User: What surface does this 68-residue minibinder cover on its target, large ribosomal subunit protein uL5?

Target: MFGLKQFYQSEVRTKLAQELDIKNPMLLPKLEKIVISVGAGAHAKDMKIMQNIAQTISLIAGQKAVITKAKKSVAGFKIREGMAVGAKVTLRNKRMYNFLEKLIVISLPRVKDFRGISRNGFDGCGNYTFGINEQLIFPEVVYDDIMVSHGMNITMVTSTDNDKEAFKLLELLGLPFAKVR

Starting binder: SEAEELRFFYAYLALLLRRLIQEDPGSDANLYLDRYGDWMRDYYPGQRALIEEIVRRLKEVVREARAQ

Backbone model:
């Protein structure tokens, strides 16, 4: 059975070793996890909306999301420690690769005026984050079930702390980066 | 080389498009493929001929997958 995990093991690892001049296969970059998160502090007092957001992310990820809670009070936002402020889900192994496949083939082409994802999302430690403006790009989301339009952040955590290695990994895994101008 | 990168990407998309059609036969895969065709042309401006061949072959993959 084909799949992105098998593609990584059969094709991507070899290309990474060659292009990054990495001789020890234990040092080859790999994708560790994908974190999908929504910040919804504006809706902290409305648990129906918060639960709807968590349910939407669970449907998109194929795994139950958790509601994130404020760790400290935030002045000016009337948010106290322990209030629900968002939702997240962490995908690993097979579910991680399944999500990445659907993101690349189905969801990213639905982005309005899609020209590739930004190269500016690397954090200096080999992790990459980019934002989605609305949940409708995912096929699991039914328009009539939306309580609020919201975006999400998709964070790709890699095994390397080198952004250039992480970029090459994600590029070979099929992420369509925008061209540097 | 850019041609090697494009052939690598073709092998990748062919695998995923077959899976897409198998799991959701009603999807408009040709629309998504046209969007990736535009991305490839923007990213690899000197490879127009190869990109058009890749897009044509990927449309054949979709056609074959739907015939099943």
């Amino acid at each position: 059975m084909f799949g992105l995990k098998q593609f990584y093991q059969s094709e991507v690892r070899t290309k990474l070793a060659q292009e990054l001049d990495i001789k020890n296969p234990m040092l080859l970059p790999k994708l560790e996890k994908i974190v999908i998160s929504v910040g919804a502090g504006a809706h902290a007092k409305d648990m129906k909306i918060m639960q709807n957001i968590a349910q939407t992310i669970s449907l998109i990820a194929g795994q139950k999301a958790v509601i994130t809670k404020a760790k400290k009070s935030v002045a000016g936002f009337k948010i106290r420690e322990g209030m629900a402020v968002g939702a997240k889900v962490t995908l690993r192994n097979k579910r991680m690769y399944n999500f990445l496949e659907k993101l690349i083939v189905i969801s990213l082409p639905r982005v309005k005026d899609f020209r590739g994802i930004s190269r500016n999302g690397f954090d200096g430690c080999g992790n990459y984050t980019f934002g989605i403006n609305e949940q409708l790009i995912f096929p699991e989301v039914v328009y009539d079930d939306i309580m609020v339009s919201h975006g999400m952040n998709i964070t790709m955590v890699t095994s390397t702390d080198n952004d250039k290695e992480a970029f090459k990994l994600l590029e070979l895994l099929g992420l369509p980066f925008a061209k540097v101008r | 080389s850019e041609a090697e990168e494009l052939r690598f990407f073709y092998a990748y998309l062919a695998l995923l498009l077959r899976r897409l059609i198998q799991e959701d036969p009603g999807s408009d895969a040709n629309l998504y493929l046209d969007r990736y065709g535009d991305w490839m042309r923007d990213y690899y401006p000197g490879q127009r001929a190869l990109i058009e061949e890749i897009v044509r072959r990927l449309k054949e993959v979709v056609r074959e997958a739907r015939a099943q």

Advisor: It covers a largely hydrophobic patch with charged edges. Binder helix 1 lies against the target's Phe2, Phe7, Val105 and Leu172, while helix 2 runs past Pro109 to the loop around Pro176. Every structure here, and every gain, loss or neutral effect, is a computational estimate rather than a measurement. Each candidate is compared with the template, meaning the best design so far.

User: Could you help me understand how Y43W affects recognition of the target?

Advisor: Binder Tyr43, on helix 2, hydrogen-bonds to the target's Arg119 and Glu171, rests against Ala178 and Lys179, and bonds to Lys179 through its own backbone. Predicted recognition suffers. The candidate cannot be placed reliably, but tryptophan is bulkier and lacks the hydroxyl that probably suits this polar edge.

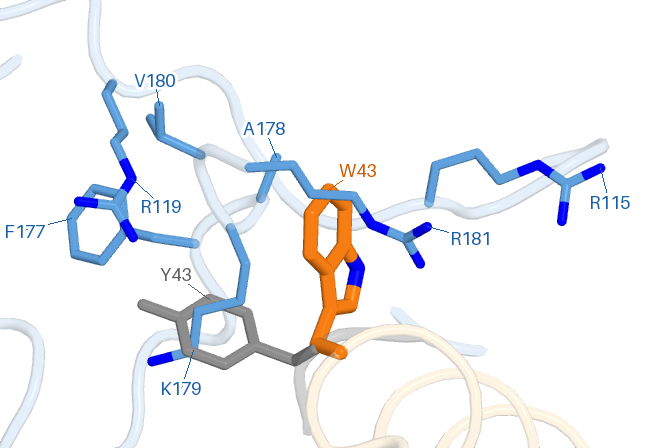
Y43W near target Arg119, Ala178 and Lys179, with the old side chain gray, the new one orange and target residues blue. In every panel, a dashed line is a polar contact in that particular model; the text follows the consensus of the predictions, so the two can differ.

User: Hypothetically, would Y36W make binding worse or better?

Advisor: Binder Tyr36, on helix 2, touches the target's Ile104, Pro109 and Pro176 and hydrogen-bonds to the Ile104 backbone. Worse, the predictions say. No dependable arrangement emerges; the larger ring may fit poorly between the prolines.

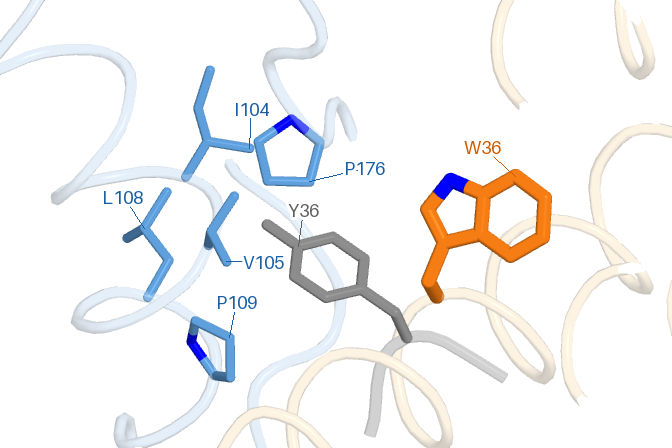
Y36W beside target Ile104, Pro109 and Pro176.

User: Suppose L15F and R19I were introduced. What would happen to binding?

Advisor: Binder Leu15 and Arg19, on helix 1, both touch target Phe2, and Arg19 forms a salt bridge with target Glu101. Binding is expected to weaken, and the new contacts are uncertain. Losing the charge pair is a plausible cause, though the mutations cannot be judged separately.

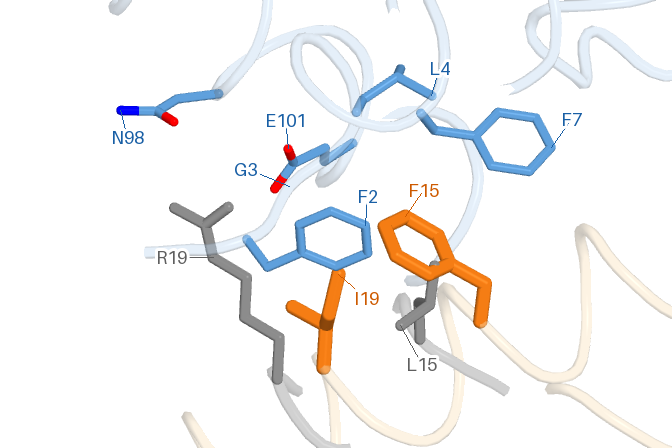
L15F and R19I near target Phe2, Phe7 and Glu101.

User: Suppose someone swapped in L16I. Would that be an upgrade?

Advisor: Binder Leu16, on helix 1, leans on target Glu101 and Val105. No, the prediction is more of a wash. Isoleucine keeps both partners, and binder Arg19 now also packs against Glu101. A similarly sized hydrophobic side chain apparently serves as well.

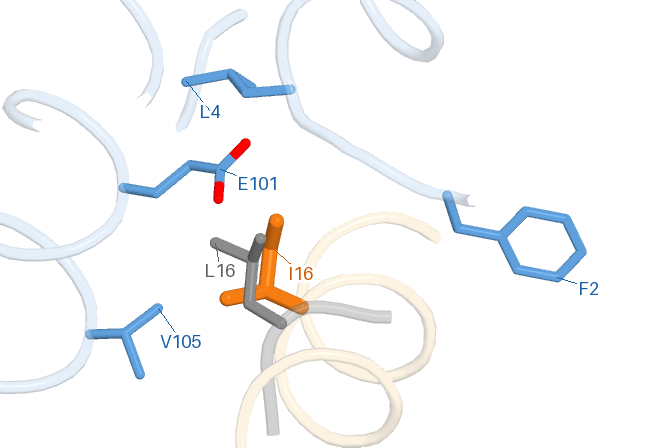
L16I beside target Glu101 and Val105.

User: Is the binder worse than the template after Y32Q?

Advisor: Binder Tyr32, on helix 2, covers target Ile106 and Pro109 and hydrogen-bonds to Arg110. No, predicted binding is about the same. Glutamine retains only Pro109, while binder Tyr36 moves its hydrogen bond from the backbone of target Ile104 to that of Gly174. The ring seems dispensable in this template.

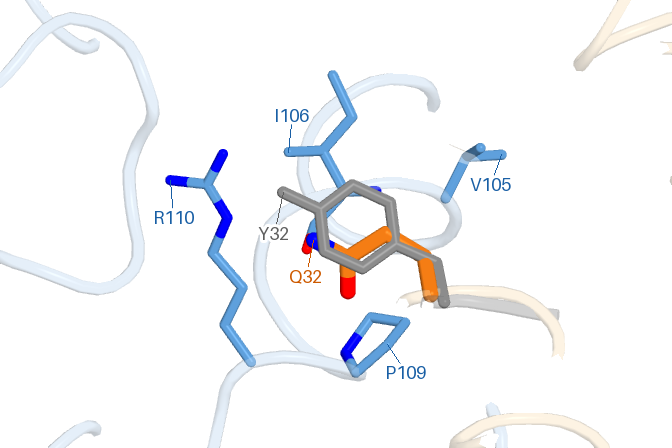
Y32Q near target Ile106, Pro109 and Arg110.

User: I wonder what E23D does to recognition of the target.

Advisor: Binder Glu23, on helix 1, has no lasting target contact. Modelled recognition looks essentially the same. Aspartate has none either, which probably explains the result, although binder Tyr32 loses its hydrogen bond to target Arg110.

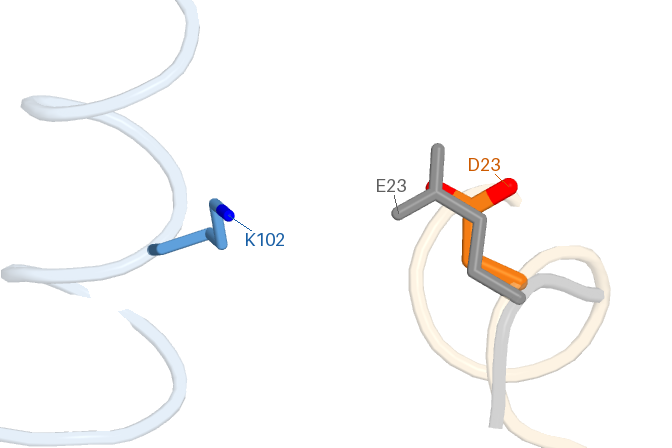
E23D with target Lys102.

User: Would W39V, hypothetically, make binding worse or better?

Advisor: Binder Trp39, on helix 2, lies against target Pro176 and hydrogen-bonds to the Phe177 backbone. Worse, by prediction. There is no trustworthy bound structure, but valine offers neither the broad ring nor its NH donor, so it likely holds this loop poorly.

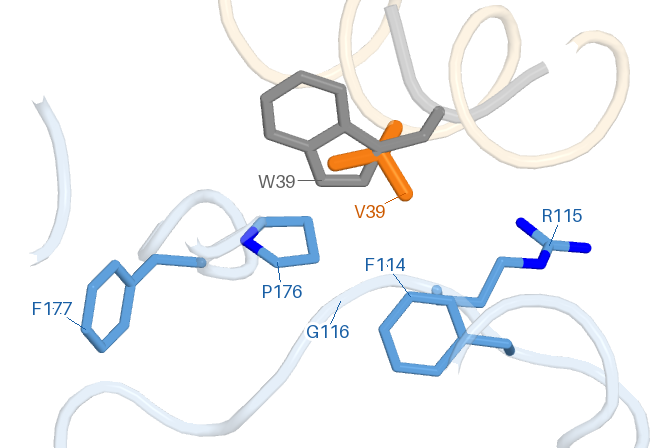
W39V near target Phe114, Pro176 and Phe177.

User: If Y43Q were introduced, what would happen to binding?

Advisor: This replaces the binder tyrosine linking target Arg119 and Glu171. Computed binding weakens, with the binder's placement unresolved. Glutamine can hydrogen-bond, so polarity alone seems insufficient; tyrosine's reach and flat ring may matter too.

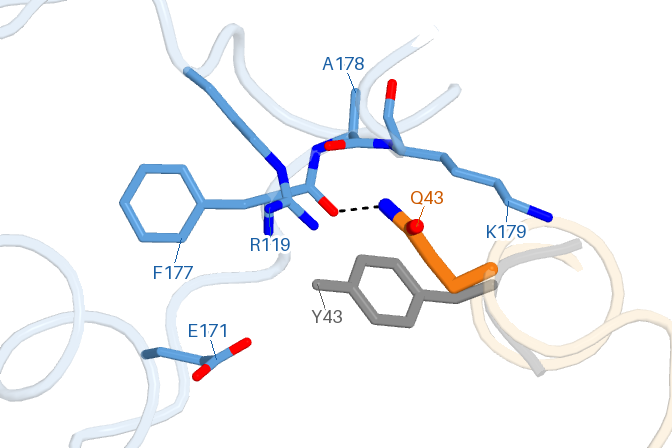
Y43Q beside target Arg119, Glu171 and Lys179.

User: Would swapping in L31K and Y43K be an upgrade?

Advisor: On binder helix 2, Leu31 has no consistent target partner, while Tyr43 sits among target Arg119, Glu171, Ala178 and Lys179. No, a predicted downgrade, with no clear docking geometry. Binder Lys43 would bring positive charge near Arg119 and Lys179, which may be unfavorable, but L31K could contribute. The starting design remains the template.

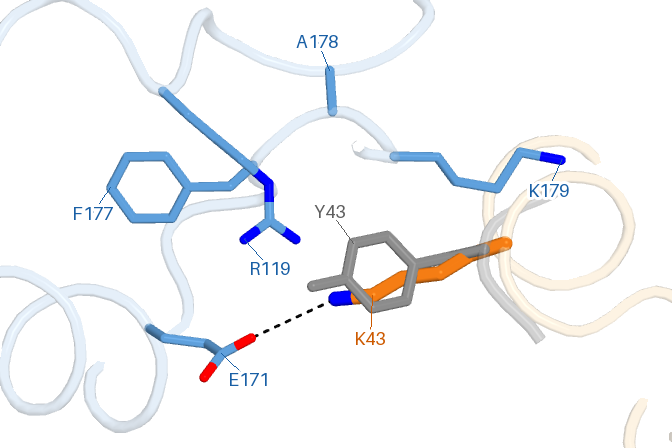
Y43K near target Arg119, Glu171 and Lys179.

User: With Y12V and Y32D, is this a worse binder than the template?

Advisor: Binder Tyr12, on helix 1, touches target Leu4, Phe7, Ile104, Leu173 and Gly174 and hydrogen-bonds to the Leu173 backbone. Binder Tyr32 meets target Ile106, Pro109 and Arg110. No, it is predicted to bind far better, and both mutations enter the template.

Binder Val12 keeps Phe7 and Gly174, and Asp32 only grazes Pro109. Meanwhile, binder Leu16 gains target Leu4 and Ile104, and binder Arg19 packs against target Glu101. Perhaps the smaller valine lets helix 1 settle more comfortably, though this pair alone cannot assign the credit.

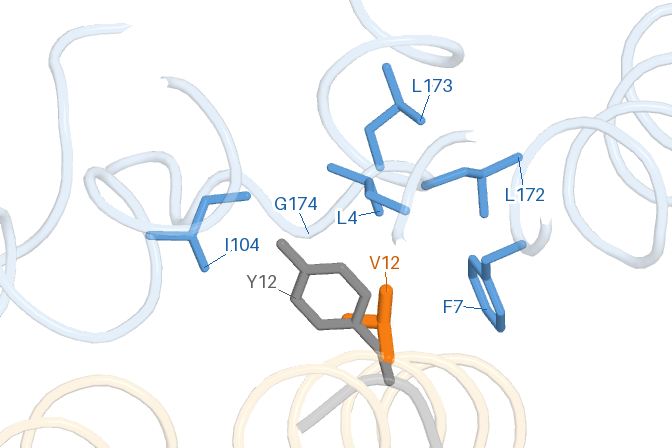
Y12V among target Leu4, Phe7, Ile104 and Gly174.

User: Help me understand the effect of L17F on recognition.

Advisor: Binder Leu17, on helix 1, just brushes target Val105. Predicted recognition improves, and L17F is carried forward. Phenylalanine packs against Val105, probably because its larger hydrophobic surface closes a gap. Elsewhere, binder Asp32 settles on target Pro109 and forms a salt bridge with Arg110. Binder Leu16 loses target Leu4, and binder Arg19 loses a hydrogen bond to target Asn98.

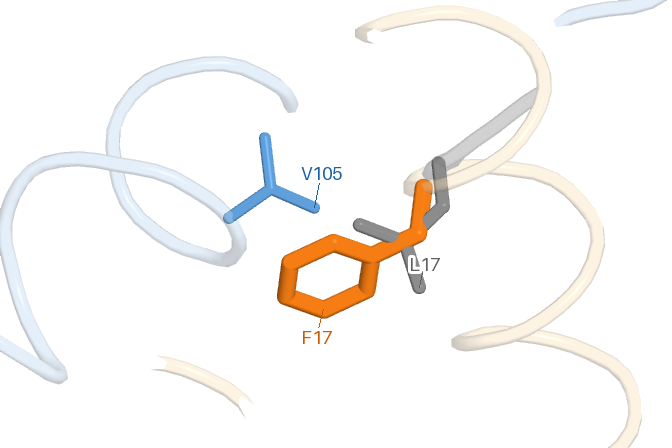
L17F beside target Val105.

User: Hypothetically, would F8W with L15W make binding worse or better?

Advisor: On helix 1, binder Phe8 nestles among target Phe7, Glu11, Val12, Lys15 and Leu172, and binder Leu15 touches target Phe2, Gly3 and Phe7. Far worse, according to the predictions.

Trp8 keeps those neighbours and hydrogen-bonds to the Leu172 backbone. Trp15 trades Phe2 for target Gln6 and bonds to the Gly3 backbone. Among other shifts, binder Asp32 loses target Pro109 and Arg110, and binder Tyr36 loses target Phe114. The added bulk may disturb how helix 2 sits despite the new hydrogen bonds, but neither mutation can be singled out.

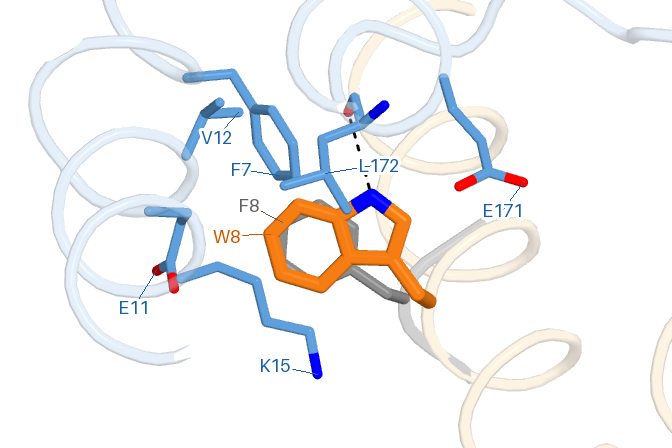
F8W among target Phe7, Glu11, Lys15 and Leu172.

User: Suppose F8I were introduced. How would binding respond?

Advisor: Binder Phe8 spans the space between the target's first helix and Leu172. Binding is predicted to weaken sharply. Isoleucine retains target Lys15 and Leu172 but loses Phe7, Glu11 and Val12. The shorter, branched side chain apparently cannot fill the space, and packing gained elsewhere does not compensate.

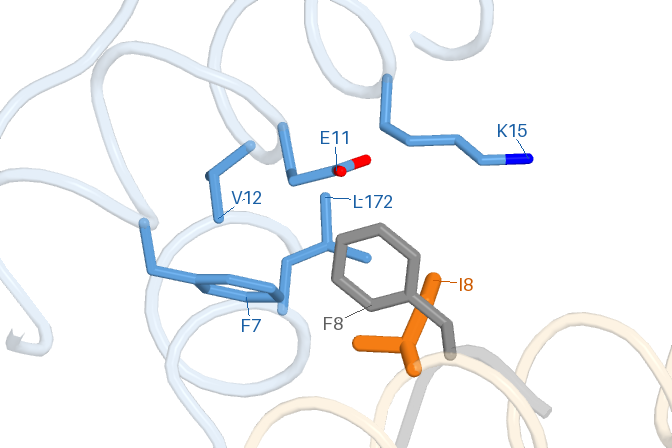
F8I near target Phe7, Val12, Lys15 and Leu172.

User: Suppose someone swapped in D32Y. Is that an upgrade for binding?

Advisor: Binder Asp32 touches target Pro109 and pairs with the charge of Arg110. Yes, a predicted upgrade, and this becomes the template. The restored tyrosine lies across target Ile106, Pro109 and Arg110 and hydrogen-bonds to Arg110. Broader packing may outweigh an exposed salt bridge, though glutamine's earlier tie suggests the benefit depends on context or partly reflects removing aspartate. This also points to Y12V as the likely source of the earlier large gain.

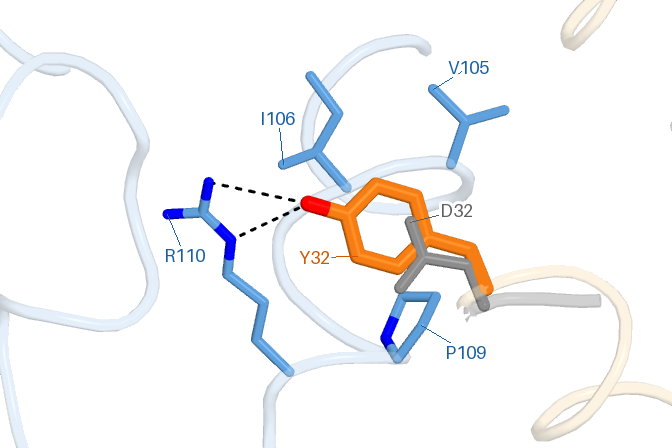
D32Y beside target Ile106, Pro109 and Arg110.

User: Does the candidate with A11K and R41H bind worse than the template?

Advisor: Binder Ala11, on helix 1, touches target Phe7, while binder Arg41, on helix 2, has no stable target contact. No, modelled binding is about the same. Lys11 keeps Phe7 and adds a salt bridge to target Glu11, and His41 stays unengaged. The new bridge brings no evident benefit, and neither mutation is kept.

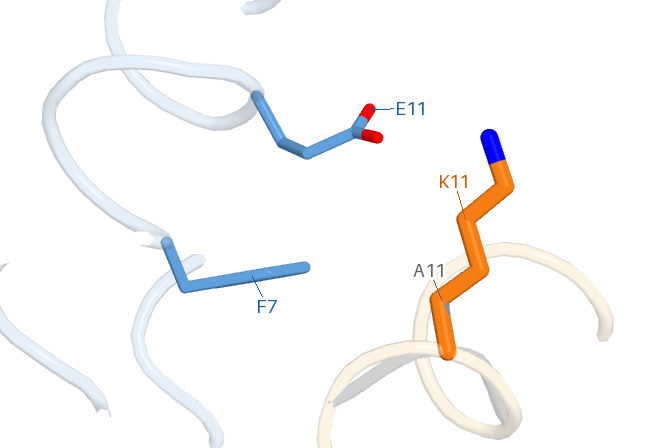
A11K near target Phe7 and Glu11.

User: I wonder how F17R affects recognition.

Advisor: Binder Phe17 rests on target Val105. Recognition suffers in the prediction. Arg17 finds no steady partner, and binder Leu20 also loses Val105, although binder Arg19 picks it up amid other rearrangements. A charged side chain probably suits this hydrophobic spot poorly.

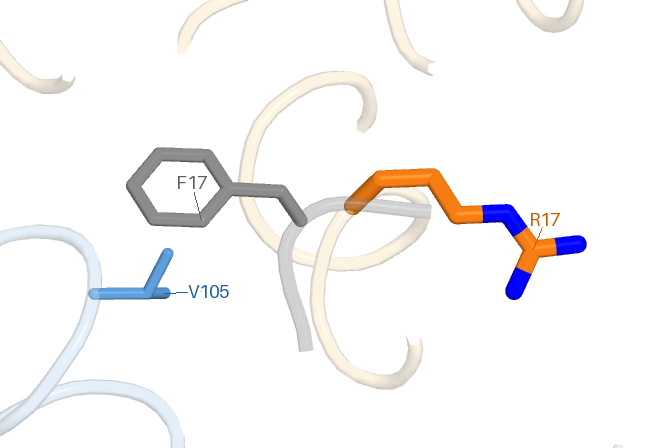
F17R beside target Val105.

User: Would A11K alone make binding worse or better?

Advisor: Binder Ala11 contacts only target Phe7. Neither better nor worse, as computed, so the template stands. Lysine again touches Phe7 and pairs with target Glu11. The cost of shedding water and restraining a flexible side chain may cancel the attraction.

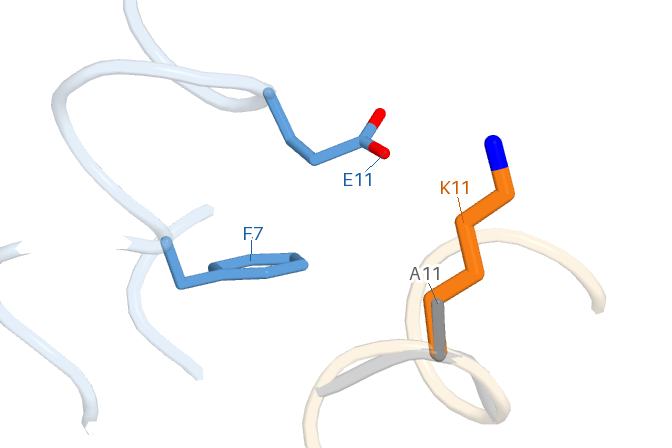
A11K with target Phe7 and Glu11.

User: Suppose R35E and W39V were introduced. What would happen?

Advisor: On helix 2, binder Arg35 lies against target Pro109 and hydrogen-bonds to its backbone. Binder Trp39 now covers target Phe114, Arg115 and Pro176 and bonds to the Phe177 backbone. Binding is expected to weaken greatly.

Glu35 only skims Pro109 and Phe114, while Val39 keeps Phe114 and Arg115 but loses Pro176 and Phe177. A new salt bridge from binder Asp42 to target Arg115 does not rescue the candidate. W39V was unfavorable alone in the starting design, so it likely contributes; the share of R35E is unknown.

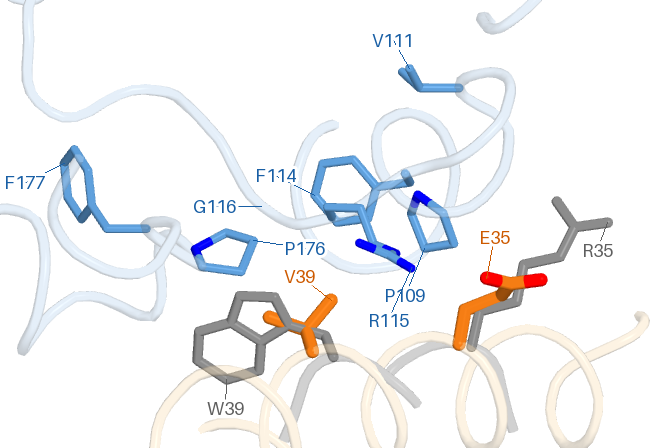
R35E and W39V near target Pro109, Phe114, Arg115 and Pro176.

User: Which candidate ranks highest overall?

Advisor: The one carrying Y12V and L17F, with tyrosine back at position 32. It is predicted to bind far better than the start, and its interface is modelled with confidence.

Best design: SEAEELRFFYAVLALLFRRLIQEDPGSDANLYLDRYGDWMRDYYPGQRALIEEIVRRLKEVVREARAQ

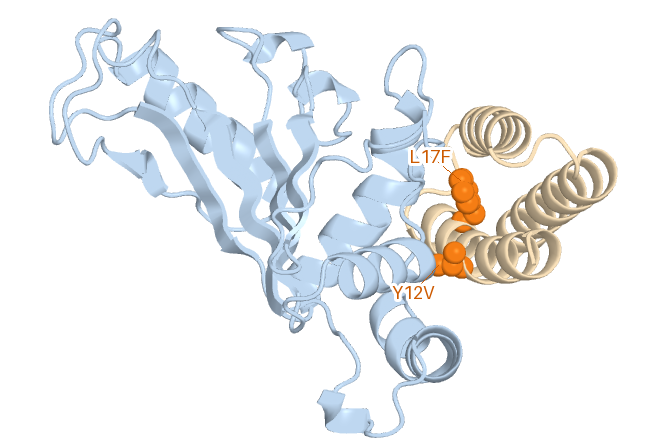
The whole final complex, with the target pale blue, the binder pale orange and the side chains changed by Y12V and L17F as orange spheres.

User: What does this target want from a binder?

Advisor: On helix 1, the predictions favor hydrophobic side chains sized to their sites: phenylalanine at 8 between target Phe7 and Leu172, probably a small residue such as valine at 12, and phenylalanine at 17 against target Val105. Binder Leu15, Leu16 and Leu20 extend that surface, with isoleucine tolerated at 16, and binder Arg19 pairs with target Glu101.

On helix 2, they favor aromatics that both pack and hydrogen-bond. Binder Tyr36 reaches the target's Ile104 backbone, Trp39 its Phe177 backbone and Tyr43 its Arg119. Binder position 32 is more forgiving, though tyrosine outranks aspartate.

They argue against isoleucine at 8, arginine at 17, tryptophan at 36, valine at 39, and tryptophan or glutamine at 43. The pairs F8W with L15W, L15F with R19I, L31K with Y43K, and R35E with W39V also fare poorly. An extra salt bridge from position 11 adds little, so predicted binding seems to depend more on fit than on added bulk or charge pairs.